Student: The target is the cyclin-dependent kinases regulatory subunit.

Target sequence: MPSAPHYSSKYYDDKYEYRHVILPSEISSLIPRDVLLTEDECRKLGIRQSDGWEHYANHKPEPHILLFRRPHSGIPNDVDYL

Starting antibody Fv, numbered sequentially along each chain: VH: QVQLQESGPGLVKPSETLSLTCTVSGFSDSSYSSHWVRQAPGKGLEWLGVITSGGTTSYNTPFTSRLTISVDTSKNQFSLKLSSVTAADTAVYYCAREDSDALDHWGQGTLVTVSS VL: EIVLTQSPDFQSVTPKEKVTITCRASQSVLIMLHWYQQKPDQSPKLLIKHAKELQSGIPSRFSGSGSGTDFTLTINSLEAEDAATYYCQQSLFRPLTFGQGTKLEIK

Backbone model:
Amino acid sequence: MPSAPHYSSKYYDDKYEYRHVILPSEISSLIPRDVLLTEDECRKLGIRQSDGWEHYANHKPEPHILLFRRPHSGIPNDVDYL
Amino acid sequence: QVQLQESGPGLVKPSETLSLTCTVSGFSDSSYSSHWVRQAPGKGLEWLGVITSGGTTSYNTPFTSRLTISVDTSKNQFSLKLSSVTAADTAVYYCAREDSDALDHWGQGTLVTVSS
Amino acid sequence: EIVLTQSPDFQSVTPKEKVTITCRASQSVLIMLHWYQQKPDQSPKLLIKHAKELQSGIPSRFSGSGSGTDFTLTINSLEAEDAATYYCQQSLFRPLTFGQGTKLEIK
């Protein structure tokens, strides 16, 4: 059975909201080394998220984990900073 | 009904800048990405680069230092500039529109010859 | 960069025959593989996107199959108007790349 990406909860600092996406190995193995993906490239890999998420870093110890951020206008009261 | 048309000089001297404009007509949603592709005489297709609706550009590696793609949304146009041309840049140049990952609309193409 | 290799480079074919063109990618492109037809002195025309999706206005004798690294364009009953060069193209990762082309001629 095909695997699907796993999406973290959102977390925040003063400027950005963040999330990370854990890719199945068959998908993550396709990504060129040390490359940040465009929104469109992420969509083609099966990553489903709303507009404006920037792939801004890879998790170097576990490169199948992609780190995303986008600007926010405020932190929801019911969201943990975890 | 969407149509693309390339325009620009057909003859360019070596070391000068090749400059082309693609005009989009008919129904057009500004959310589409705009591409340039070229084809040397008797050869295959070569992707040059793209500009997204948000204005982000990406260029094929051999062209990163010489290629500029820009958009003028008020005129429904996007443009190509390729600097420092040589005879190797002689080709038919196509503009194309991407919809859902594929290039579904193409201009008719314009031959640009680089010759002294 | 993802290299697409088509086979054959050239084929002379008889009308009504079945024609098969293959495209092999140097790494998986998932289903992000598209087929174009280019007739002499014309611009390319999209035939099939996402490996298998036949575009509006394209005759049903055209079909596509495959995923990952191996893809096939099939013309089930060739017509004279199908004499053209066919290109596969991947759109998974930049730079976008095309196969070298397959030229079909009518005997």

Tutor: Every structure and outcome here reflects a computed view of the interface, and none is a laboratory measurement.

Student: Would VH E98->R, in CDR-H3, make the binder better?

Tutor: Probably not; it looks worse. The change swaps a negative side chain for a longer, positive one. Neither the starting design nor this variant is placed reliably on the target, so no contact explains the drop.

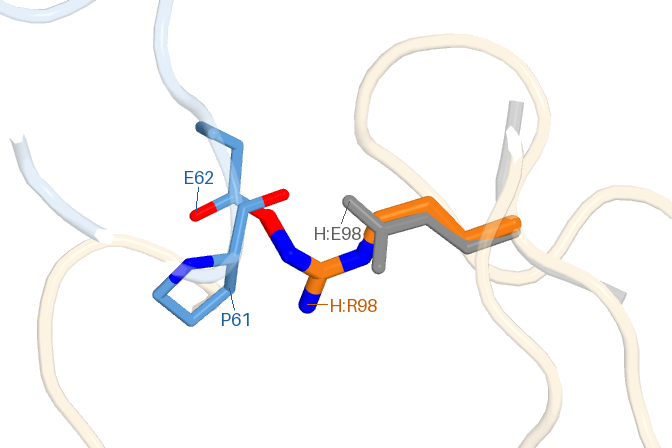
VH E98->R is shown near target P61 and E62, with the old binder laid onto the new pose, the old side chain gray, the new one orange and target residues blue. Only one of the repeated predictions is pictured each time, with dashes for its possible hydrogen bonds; only those that persist from model to model count as bonds in the text.

Student: Is it correct to say that VL S28->F, in CDR-L1, outperforms the starting design?

Tutor: No, it is predicted to underperform. A small polar residue becomes a bulky aromatic one, but the binding position is too uncertain to say what the ring meets.

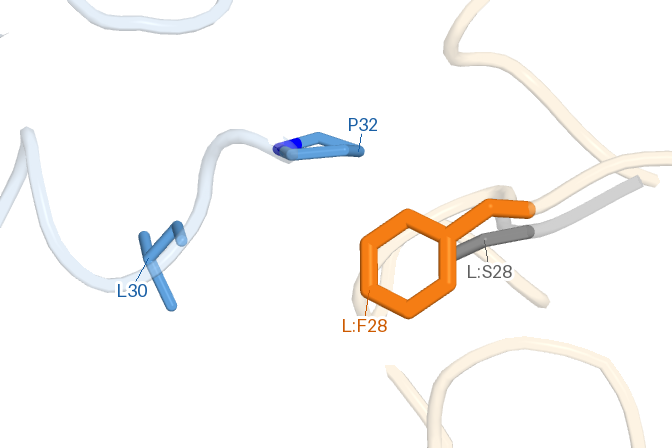
VL S28->F is shown with target L30 and P32, the old binder laid onto the new pose.

Student: How would you characterise the impact of VL S28->D on the bound state?

Tutor: The modelled bound state is destabilised, and its geometry remains unclear. Neither a negative charge nor a ring improves on serine here, so serine stays.

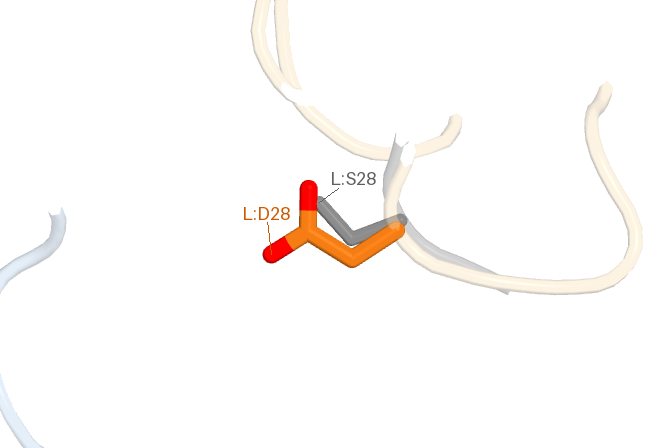
VL S28->D is shown with the old binder laid onto the new pose and no target residue near enough to draw.

Student: Does VL L30->I, also in CDR-L1, weaken or strengthen predicted binding?

Tutor: It weakens predicted binding. Isoleucine is just as large and similarly hydrophobic, but branches closer to the backbone. Without a dependable complex, I cannot tie that difference to a contact.

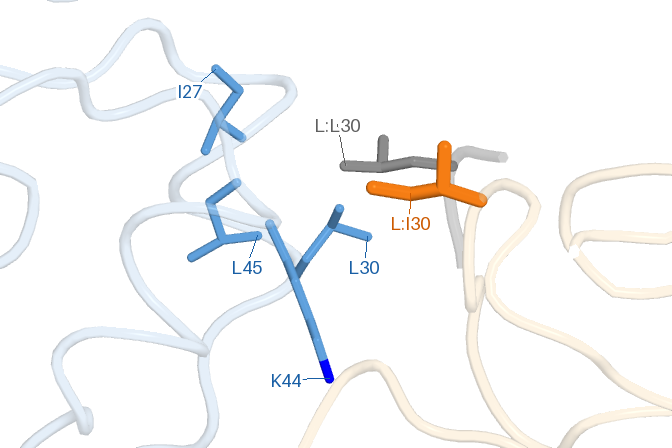
VL L30->I is shown with target I27, L30, K44 and L45.

Student: Would VL F93->W/R94->I, in CDR-L3, improve the binder?

Tutor: Probably not; the pair looks worse. It enlarges an aromatic side chain and replaces a positive charge with a hydrophobic group. The placement is unresolved, and this round cannot separate the two effects.

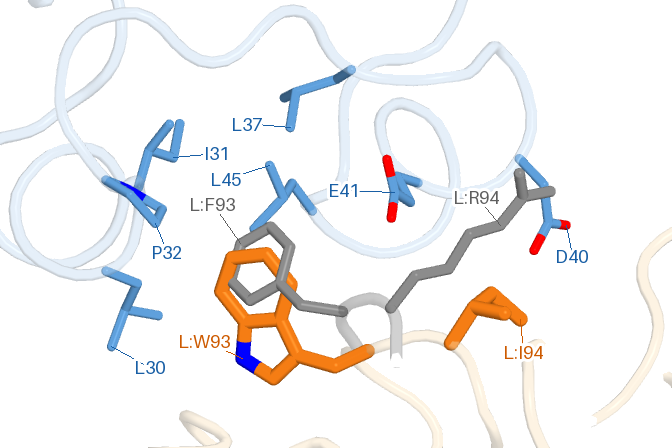
VL F93->W/R94->I is shown with target L30, I31, P32, L37, D40, E41 and L45.

Student: Does VH D101->E, in CDR-H3, outperform the starting design?

Tutor: No, it underperforms in the prediction. The negative charge is kept but reaches one carbon farther, and there are no trustworthy contacts to show why that matters.

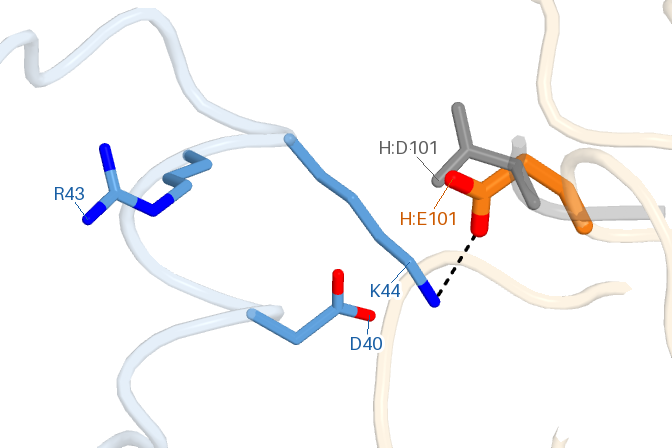
VH D101->E is shown with target D40, R43 and K44.

Student: What does VL L30->Y/S91->G do to the bound state?

Tutor: It is predicted to destabilise it. CDR-L1 gains a large aromatic group, while CDR-L3 loses a side chain and may become more flexible. The complex is again uncertain, and either change could be responsible. The starting design is still the best design so far.

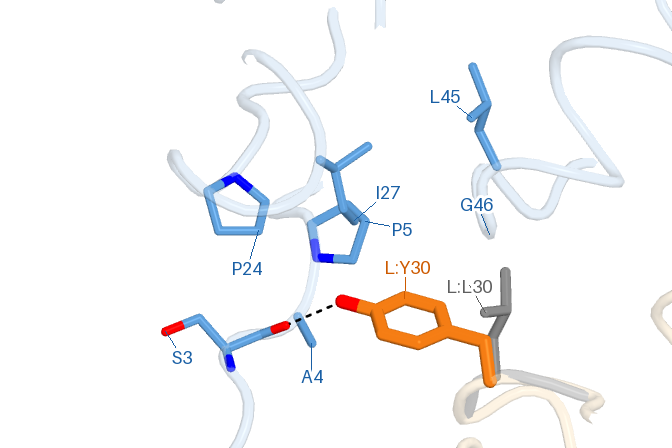
VL L30->Y is shown near target residues including P24, I27, L45 and G46, the old binder laid onto the new pose.

Student: Does VL M32->F, in CDR-L1, weaken or strengthen predicted binding?

Tutor: It greatly strengthens predicted binding. With methionine the binder has no clear position on the target; now it has one, with VL F32 resting against K44 in a target helix. Lysine has a long hydrocarbon stem beneath its charge, and a flat, rigid ring plausibly supports that stem better than flexible methionine does. This becomes the best design so far.

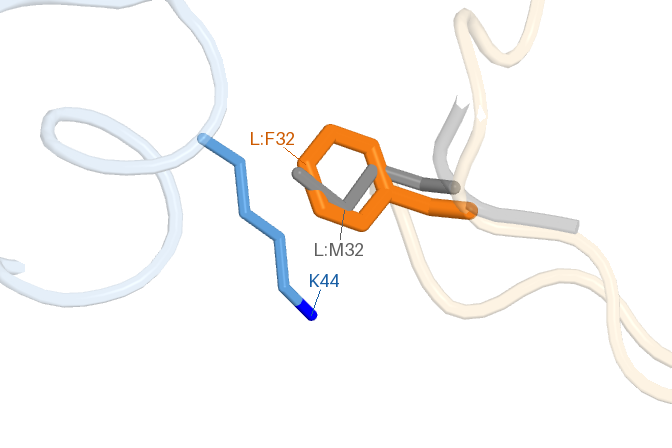
VL M32->F is shown with target K44.

Student: Would adding VL F93->Y make that binder better?

Tutor: Probably not; it looks far worse. VL F93 nestles among target L30, I31, P32, L37, E41 and L45, a mostly hydrophobic patch. With tyrosine, the binder is no longer placed reliably. The likely cost is fitting an extra hydroxyl where it lacks room or a hydrogen-bond partner, so phenylalanine stays.

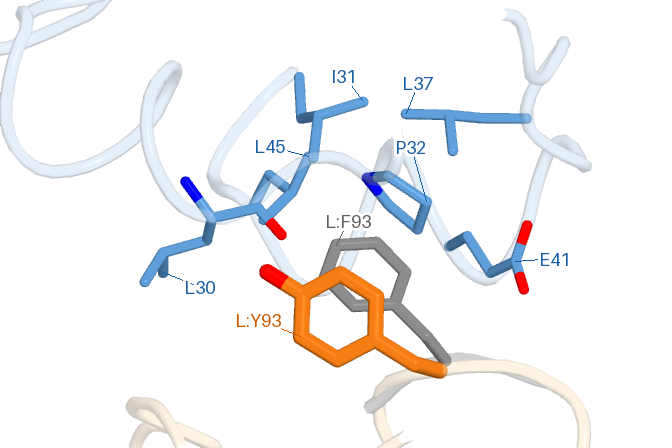
VL F93->Y is laid onto the earlier pose beside target L30, I31, P32, L37, E41 and L45.

Student: Is it correct to say that VL F32->Y/L96->W outperforms the best design so far?

Tutor: Yes, it is predicted to outperform it. VL Y32 keeps the ring against target K44 and adds a hydrogen bond to that residue's backbone. In CDR-L3, VL L96 has no consistent target contact, whereas the larger tryptophan just grazes K44. The hydrogen bond is a tempting explanation, but neither change is tested alone. Both are carried forward.

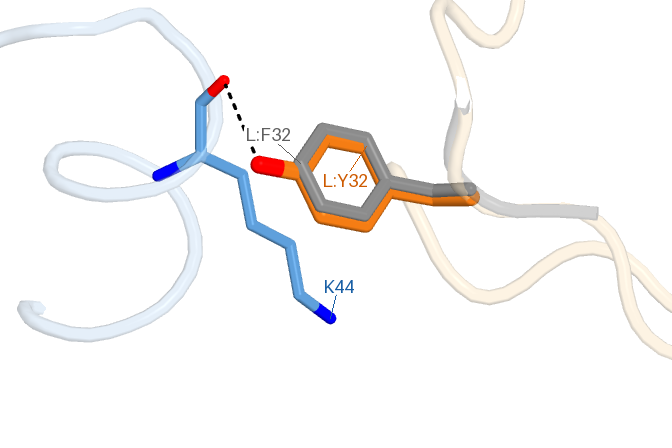
VL F32->Y is shown with target K44.

Student: How would you characterise the impact of VL Y32->K/L92->F?

Tutor: The modelled bound state is severely destabilised. Beforehand, VL Y32 and VL L92, in CDR-L3, both lie against target K44; afterwards, no dependable arrangement emerges. The new lysine may repel K44, and the phenylalanine may crowd it, though their shares of the damage are unknown. Neither is kept.

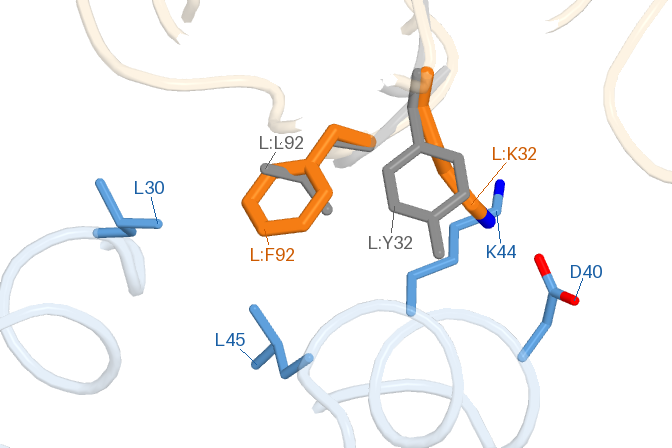
VL Y32->K/L92->F is laid onto the earlier pose beside target L30, D40, K44 and L45.

Student: With VL Y32 and W96 in place, does VL F93->Y weaken or strengthen predicted binding?

Tutor: It sharply weakens predicted binding. Phenylalanine occupies the same hydrophobic patch as before, and tyrosine again leaves the binder's position in doubt. Seeing this in two backgrounds suggests that the patch itself tolerates the hydroxyl poorly.

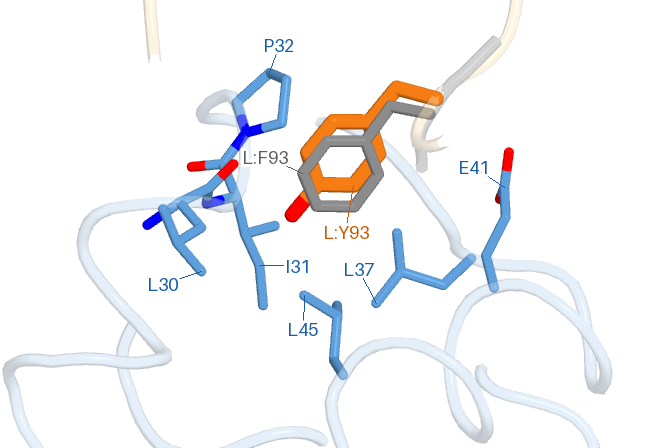
VL F93->Y is shown with target L30, I31, P32, L37, E41 and L45.

Student: Would VL Y32->R on its own make the binder better?

Tutor: Probably not; it looks far worse. It removes the tyrosine that leans on target K44 and bonds to its backbone, and the complex becomes uncertain. Like lysine, arginine would bring a positive charge beside K44 while giving up the ring, and either could hurt. Tyrosine stays.

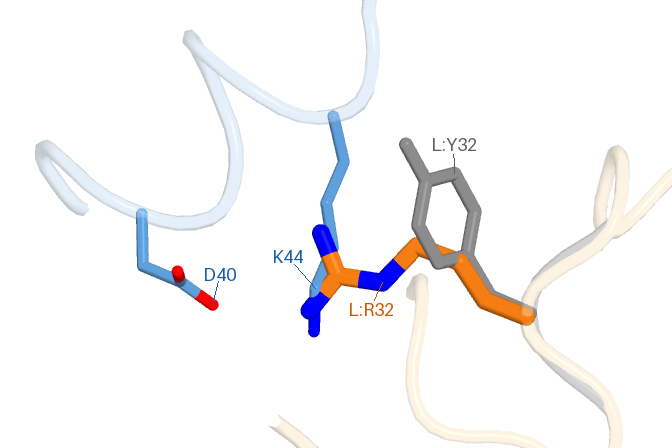
VL Y32->R is laid onto the earlier pose beside target D40 and K44.

Student: In this background, does VH D101->E outperform the best design so far?

Tutor: No, it is predicted to underperform. VH D101 forms a salt bridge with target K44, despite sitting near the negative target D40. Glutamate avoids that close like charge and still touches K44, but loses the salt bridge. The shorter aspartate seems to position its charge better, and it is retained.

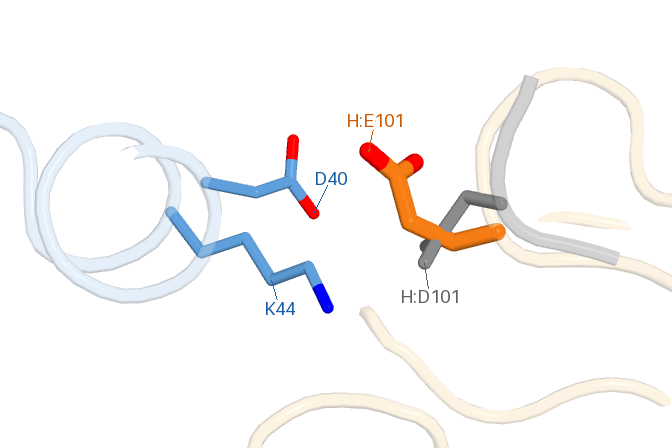
VH D101->E is shown with target D40 and K44.

Student: How does VL F93->L affect the bound state?

Tutor: The predicted bound state is stabilised, and the change is kept. Leucine stays against target P32 and E41 but gives up the ring's contacts with target L30, I31, L37 and L45. Elsewhere, VL L92 gains contact with target L45, while VL S28 loses contact with target L30. A smaller nonpolar residue may let the loop settle more comfortably, though the contacts alone do not explain the gain.

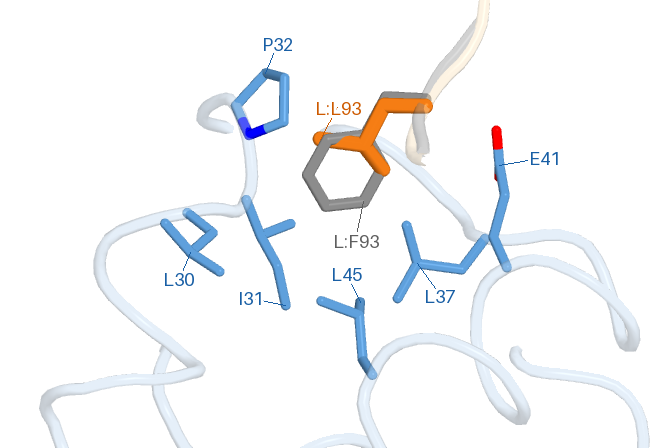
VL F93->L is shown with target L30, I31, P32, L37, E41 and L45.

Student: Which design is best overall?

Tutor: The one carrying VL M32->Y/F93->L/L96->W, with VH unchanged. It is predicted to be far better than the start, with moderate confidence in its interface.

Its sequence is: VH: QVQLQESGPGLVKPSETLSLTCTVSGFSDSSYSSHWVRQAPGKGLEWLGVITSGGTTSYNTPFTSRLTISVDTSKNQFSLKLSSVTAADTAVYYCAREDSDALDHWGQGTLVTVSS VL: EIVLTQSPDFQSVTPKEKVTITCRASQSVLIYLHWYQQKPDQSPKLLIKHAKELQSGIPSRFSGSGSGTDFTLTINSLEAEDAATYYCQQSLLRPWTFGQGTKLEIK

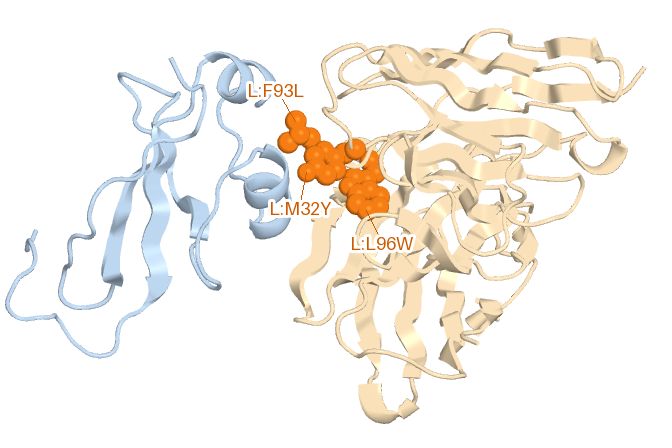
The whole final complex is shown with the target pale blue, the binder pale orange and the side chains that differ from the start as orange spheres.

Student: What does this target want from a binder?

Tutor: The predictions favour surrounding target K44 with an aromatic ring at VL 32, leucine at VL 92, a backbone hydrogen bond from VL S91 and a salt bridge from the short aspartate at VH 101. In the final complex, VL Y32 still rests on K44, but its hydrogen bond is no longer evident, so the ring is the steadier feature. VL W96 is supported only together with that tyrosine.

Target E41 is the other focus. The long, positive VL R94 forms a salt bridge and a backbone hydrogen bond with it, while touching target T38 and bonding to the backbone of target L36. Next door, VL 93 does best with a nonpolar side chain, leucine ahead of phenylalanine. Target L30 is met by VL L30 and, at its backbone, by a hydrogen bond from VL Q27.

The predictions most strongly disfavour a positive residue at VL 32 and tyrosine at VL 93, and they also discourage lengthening VH D101. Both VH E98 and D101 remain near the like charge of target D40, but reversing VH 98 to arginine looks worse in the starting design, so that proximity alone is a weak reason to change them.